Client: The target is bacterial riboflavin synthase, with this sequence: MDKIFTGVVQGTALILKIEENNDHLIHIVQFPEELLTGLAIGDSVSYNGCCLTVAAIDNSHVGFYLFTDTLLKTALGRLAAGDKVNIERVAA

The starting nanobody is: DVQLQASGGGSVQAGGSLRLSCVASQNINRFLFMGWYRQVPGSQRERVALISKAGSVSAGSVEGRFTISRDNAKNSIYLQMNNLKPEDSAVYYCRALSLDSYWGQGTQVTVSS

Modelled complex:
Amino acid sequence: MDKIFTGVVQGTALILKIEENNDHLIHIVQFPEELLTGLAIGDSVSYNGCCLTVAAIDNSHVGFYLFTDTLLKTALGRLAAGDKVNIERVAA
Amino acid sequence: DVQLQASGGGSVQAGGSLRLSCVASQNINRFLFMGWYRQVPGSQRERVALISKAGSVSAGSVEGRFTISRDNAKNSIYLQMNNLKPEDSAVYYCRALSLDSYWGQGTQVTVSS
């Protein structure tokens, strides 16, 4: 029973806002508390199976850039505000 | 209430440089993103550059000629504009983005050939 548990934290997050720009999107996403603990700007997360880097955090709101090549290679470009996304990350 | 004051615009001949500044009335760490947009009459505002709270920059520089930066101590962002061309003439707006969006009043950039 002395094993320290480390593992993957996973759950769903709610897209609050999508900002469209010429060559990318910004997603502002509300993370539940379990996904926020230990999360830092610059961390990588799986976002519906796509590796994205956390660009900004303010309280429960997490910001991501989604660049054109990511949008062309994935289905992330079909997401809308109000949609939920699957998040996975390594617990510290 | 958030106020954004853009400055540094003006007239310059082609090949010249300008540095735009945007000072916020509140701590810029409260915004997820800040950036510069520009608008030519009859067109929609287009994104020039964005910078996140962490300092990460979105690609979209005008052929590598423009560089966005931030200075948290001065509550400011900047746009360094080099090798200006007549097609860069526009009103330049700074923006702060969270769930709400805030815009500055704009600063005119005019590039003569």

Consultant: All the structures and binding outcomes here are computed predictions, not measurements.

Client: Numbering sequentially along each chain, what does changing the binder's Leu99 to Ala do?

Consultant: Predicted affinity decreases. In CDR3, Leu99 rests against the target's Leu16 and His61, and its backbone hydrogen-bonds to target Lys17. The variant has no reliable binding pose, perhaps because alanine is too short to supply the same nonpolar contact.

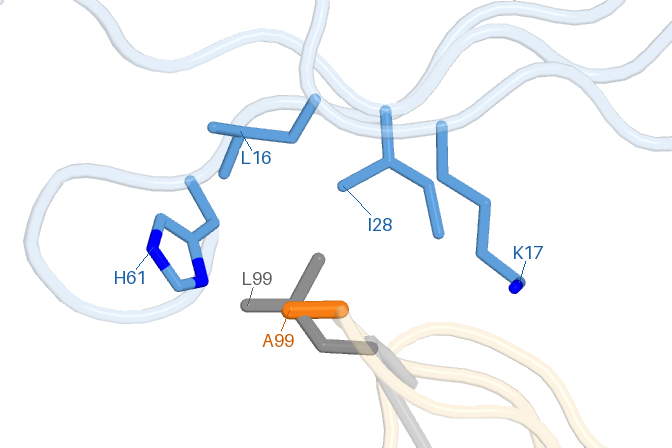
Leu99 to Ala, with the old side chain gray, the new one orange, and target Leu16, Lys17, Ile28 and His61 blue. In every panel, a dashed line is a polar contact in that particular model; a bond that most other predictions lack is treated as absent in the text.

Client: What about Leu32 to Phe, in CDR1?

Consultant: It lowers predicted affinity. Leu32 nestles among target Ile28, Ala56, Ile57 and Asp58. The variant cannot be placed with confidence; a rigid ring may be too bulky for that space.

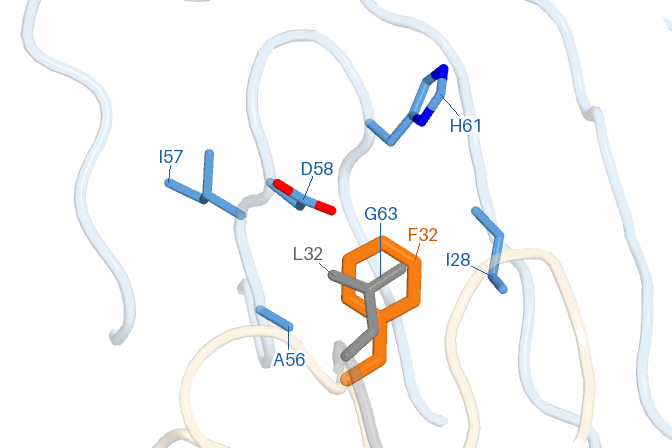
Leu32 to Phe, beside target Ile28, Ala56, Ile57 and Asp58.

Client: And Phe33 to Leu, Leu50 to Tyr and Leu97 to Gly, one in each CDR?

Consultant: Together they decrease predicted affinity. Phe33 covers target Ile26, Ala55, Gly63 and Tyr65, while binder Leu50 meets Ile26 and binder Leu97 meets Glu19. No dependable pose remains, and the loss cannot be assigned to any one substitution.

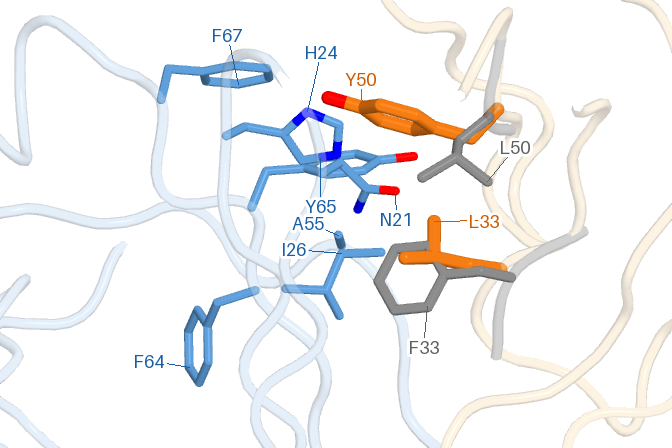
Phe33 to Leu and Leu50 to Tyr, overlaid on the parent's pose near target Ile26, Ala55 and Tyr65.

Client: How does Leu99 to Asn fare?

Consultant: Predicted affinity falls, and the binder's placement becomes uncertain. Asparagine is about leucine's size, but its polar amide is probably a poor partner for target Leu16.

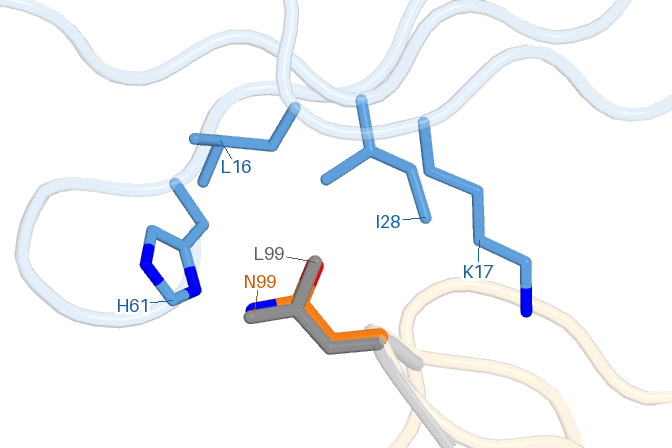
Leu99 to Asn, overlaid on the parent's pose near target Leu16, Lys17 and His61.

Client: What happens with Ala59 to Tyr, in CDR2?

Consultant: This variant loses predicted affinity. Ala59 only grazes target Asp23, and there is no trustworthy pose with tyrosine, so the contacts do not explain the loss.

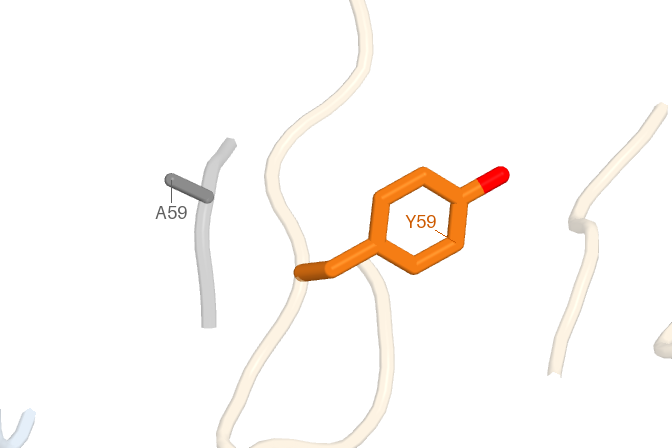
Ala59 to Tyr, with no target residue close enough to draw.

Client: And its neighbor, Ser58 to Lys?

Consultant: Predicted affinity decreases. The small serine lies against target Tyr65 and Phe67. A long, charged lysine may fit badly beside those rings, though the variant gives no clear pose to confirm it.

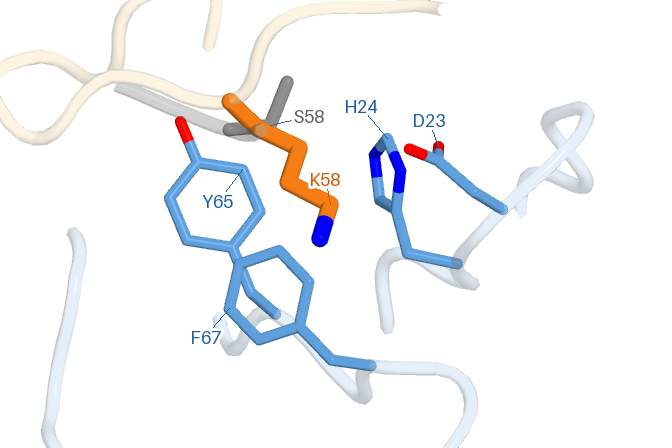
Ser58 to Lys, overlaid on the parent's pose near target Tyr65 and Phe67.

Client: What does Leu97 to Tyr do?

Consultant: It reduces predicted affinity. Leu97, in CDR3, leans on target Glu19 in a strand. With tyrosine the binder has no settled position, possibly for lack of room.

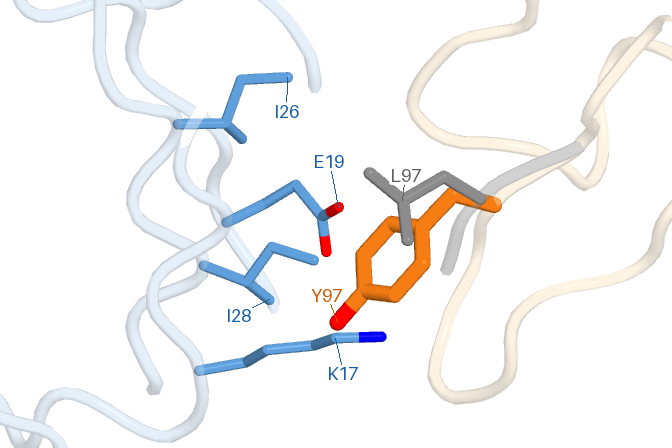
Leu97 to Tyr, overlaid on the parent's pose near target Lys17, Glu19, Ile26 and Ile28.

Client: What about Val57 to Asp, in CDR2?

Consultant: Predicted affinity increases greatly, and this variant replaces the starting design as the parent. Valine only brushes target Tyr65, whereas aspartate lies against target Phe67. Binder Phe33 gains contact with target Ala56, framework Tyr37 presses on target Asn21, and framework Arg47 adds a backbone hydrogen bond to target Asn22.

Meanwhile, binder Leu50 leaves target Ile26, and binder Lys53 loses its hydrogen bond to target Ile57 and salt bridge to Asp58. The aspartate forms no salt bridge itself, so the benefit may come from the interface settling differently.

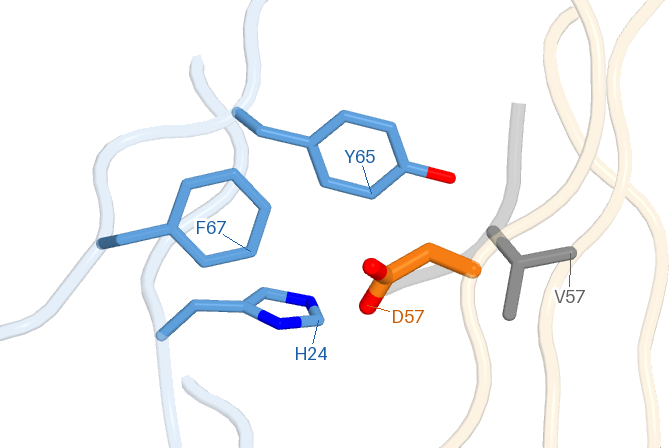
Val57 to Asp, beside target His24, Tyr65 and Phe67.

Client: How does Leu99 to Ala behave on this parent?

Consultant: Predicted affinity drops sharply. Leucine still touches target Leu16 and His61 here, and shortening it again leaves no reliable pose. Asp57 apparently cannot compensate.

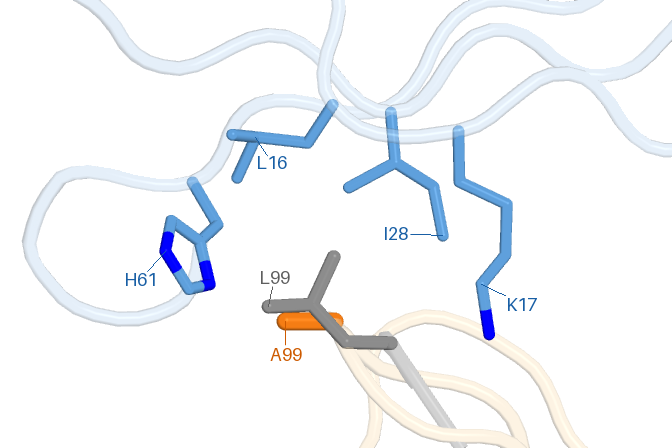
Leu99 to Ala, beside target Leu16, Lys17 and His61.

Client: And Leu99 to Thr?

Consultant: The result is a decrease in predicted affinity. Threonine keeps the backbone hydrogen bond to target Lys17 and the His61 contact, but loses Leu16. Elsewhere, binder Leu97 gains target Ile28 and binder Phe33 loses target Ala56. Preserving the hydrogen bond seems insufficient without nonpolar contact with Leu16.

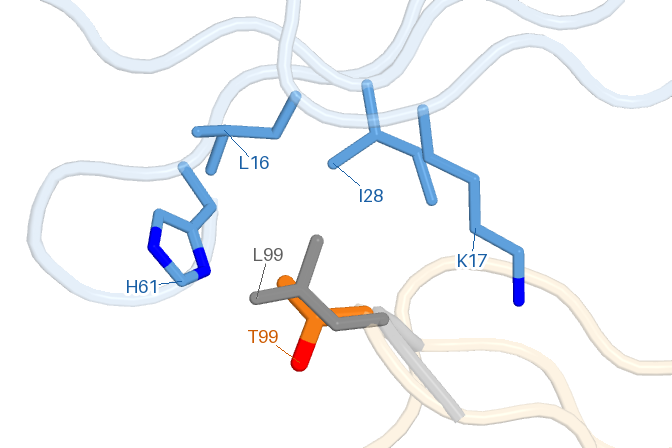
Leu99 to Thr, beside target Leu16, Lys17 and His61.

Client: What comes of Ala54 to Gly, in CDR2?

Consultant: Predicted affinity rises, so Gly54 joins Asp57 in the parent. Alanine touches target Ile41 and Ala55; glycine trades those contacts for a backbone-to-backbone hydrogen bond with Ala55. Its flexibility and lack of a side chain plausibly let the loop align with that target strand.

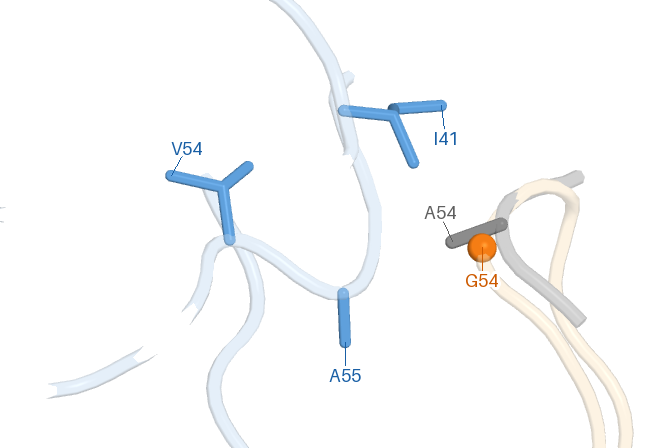
Ala54 to Gly, beside target Ile41, Val54 and Ala55.

Client: What about combining Phe33 to Ile, Arg95 to Lys and Leu97 to Phe?

Consultant: There is a large decrease in predicted affinity. In the parent, Phe33 spreads across target Ile26, Ala55, Ala56, Gly63 and Tyr65. Arg95, in CDR3, forms a salt bridge with target Glu19, which binder Leu97 also touches. The substitutions preserve charge or hydrophobicity, yet no convincing pose survives. Shape probably matters, though the individual effects are inseparable.

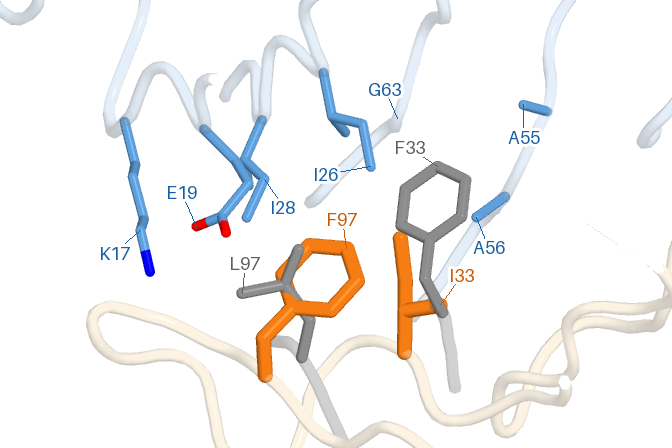
Phe33 to Ile and Leu97 to Phe, beside target Glu19, Ile26, Ile28 and Ala55.

Client: And Asn29 to Ile, Leu97 to Arg and Leu99 to Phe?

Consultant: Predicted affinity falls steeply, with no dependable placement. Asn29, in CDR1, hardly reaches target Asp58, whereas the leucines engage target Glu19, Leu16 and His61. Enlarging both could crowd CDR3, but no substitution is isolated.

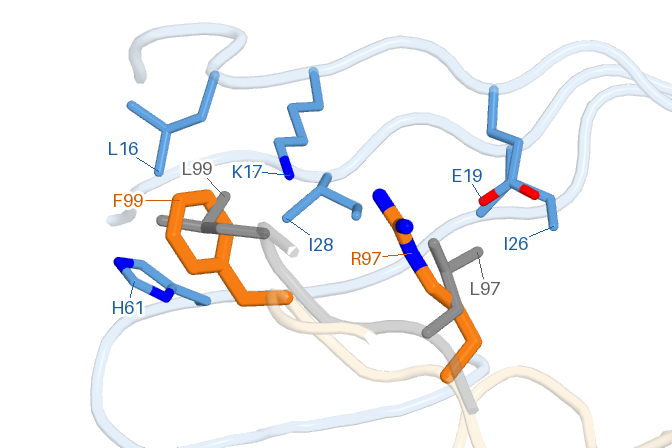
Leu99 to Phe and Leu97 to Arg, beside target Leu16, Lys17, Glu19 and His61.

Client: With Gly54 in place, what does Leu99 to Ala do?

Consultant: It decreases predicted affinity. This time there is a pose to interpret: alanine loses target Leu16 and the hydrogen bond to Lys17, and only skims Lys17, Ile28 and His61. Binder Leu97 picks up target Lys17 and Ile28, apparently without making up the difference.

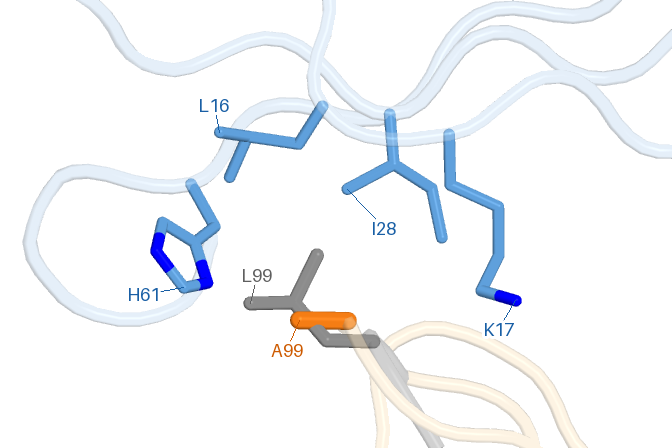
Leu99 to Ala, beside target Leu16, Lys17, Ile28 and His61.

Client: How about Arg30 to Tyr, Leu50 to Met and Leu97 to Asn?

Consultant: This combination greatly reduces predicted affinity. Arg30, in CDR1, is only marginally near target Asp58; binder Leu50 now rests on target Tyr65, and Leu97 on target Glu19. Disturbing those leucine contacts may matter, but with simultaneous changes and an uncertain pose, the cause stays open.

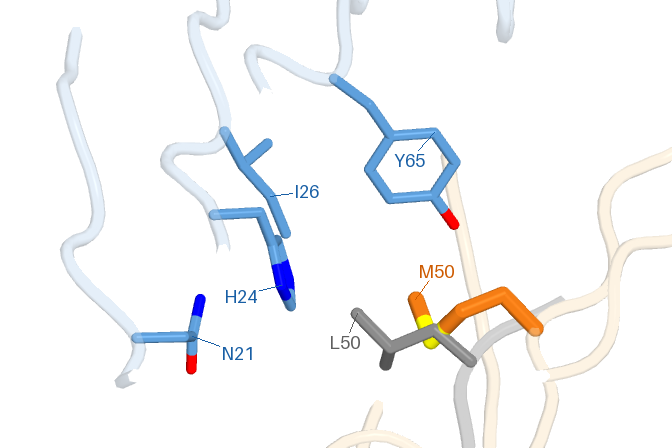
Leu50 to Met, beside target Asn21, His24, Ile26 and Tyr65.

Client: What about Ser58 to Tyr, Ser98 to Thr and Leu99 to Ala?

Consultant: Predicted affinity increases, and all three enter the parent. Neither serine nor tyrosine at binder position 58 holds a steady target contact here. Thr98, in CDR3, merely brushes target Lys17 and Ile28, as serine does. Ala99 keeps target Leu16 but loses His61 and the Lys17 hydrogen bond.

Elsewhere, binder Tyr37 gains a hydrogen bond to target Glu19, and binder Asp57 shifts from target Phe67 to Tyr65. Since Ala99 alone is unfavorable, one or both companions probably offset it, although their own contacts do not show how.

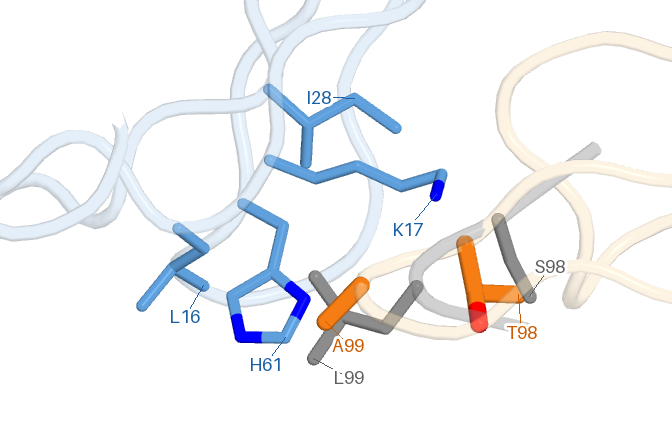
Leu99 to Ala and Ser98 to Thr, beside target Leu16, Lys17, Ile28 and His61.

Client: And Ala99 to Val?

Consultant: Predicted affinity goes up, and Val99 is kept. Valine holds target Leu16 while restoring the His61 contact and the backbone hydrogen bond to Lys17. Binder Leu97 also gains target Lys17, Ile26 and Ile28. A branched, nonpolar side chain seems to fill this site better than alanine and help seat CDR3.

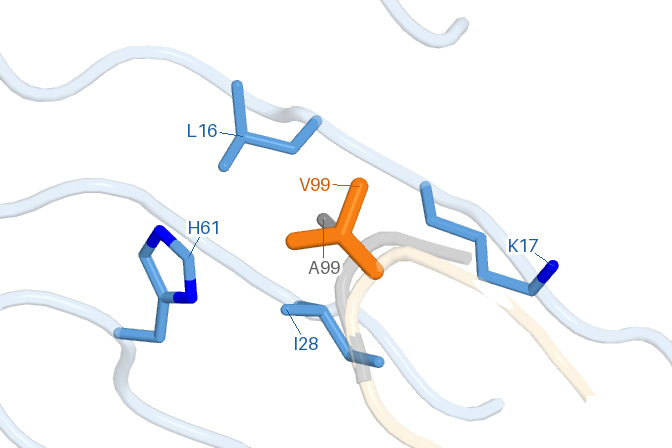
Ala99 to Val, beside target Leu16, Lys17, Ile28 and His61.

Client: Which design is best overall?

Consultant: That last variant, with Val57 to Asp, Ala54 to Gly, Ser58 to Tyr, Ser98 to Thr and Leu99 to Val relative to the start. Its predicted affinity is far higher than the starting design's, and its interface is modelled with confidence.

Its sequence is: DVQLQASGGGSVQAGGSLRLSCVASQNINRFLFMGWYRQVPGSQRERVALISKGGSDYAGSVEGRFTISRDNAKNSIYLQMNNLKPEDSAVYYCRALTVDSYWGQGTQVTVSS

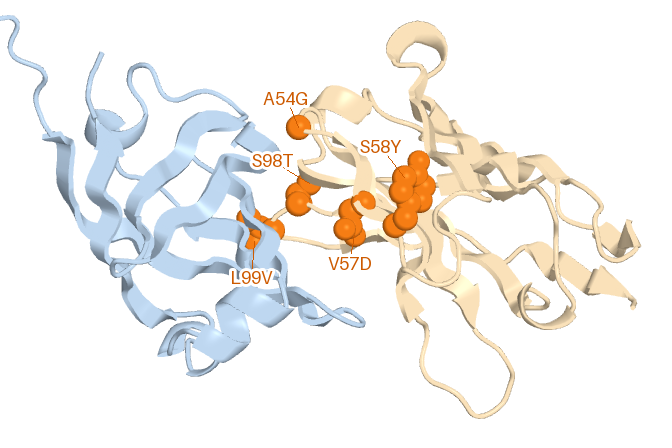
The whole final complex, with the target pale blue, the binder pale orange and side chains that differ from the start as orange spheres.

Client: What does this target want from a binder?

Consultant: The predictions favor closely fitted nonpolar side chains against its strands. Binder Leu32 sits by target Ile28 and Ile57, Phe33 spans target Ile26, Ala55 and Tyr65, and Leu97 covers target Lys17, Glu19, Ile26 and Ile28. Position 99 favors a medium aliphatic residue that reaches target Leu16 and His61 while its backbone bonds to Lys17. Valine and leucine both do this, but are never compared directly.

Polar contacts surround that core: binder Tyr37 with target Asn21, Arg47 with target Asp23, and Arg95 with target Glu19, though none is tested alone. In CDR2, the predictions favor glycine at 54 for backbone pairing with target Ala55, and aspartate over valine at 57, beside the target's aromatic rings. Binder Tyr58 and Thr98 are supported only as part of a combination.

They disfavor aromatic rings at binder positions 32 and 97, a lone change to alanine or a polar residue at 99, and, on the starting design, lysine at 58 or tyrosine at 59. Keeping Phe33 and Leu50 also looks prudent, although the evidence against replacing them comes only from combined substitutions.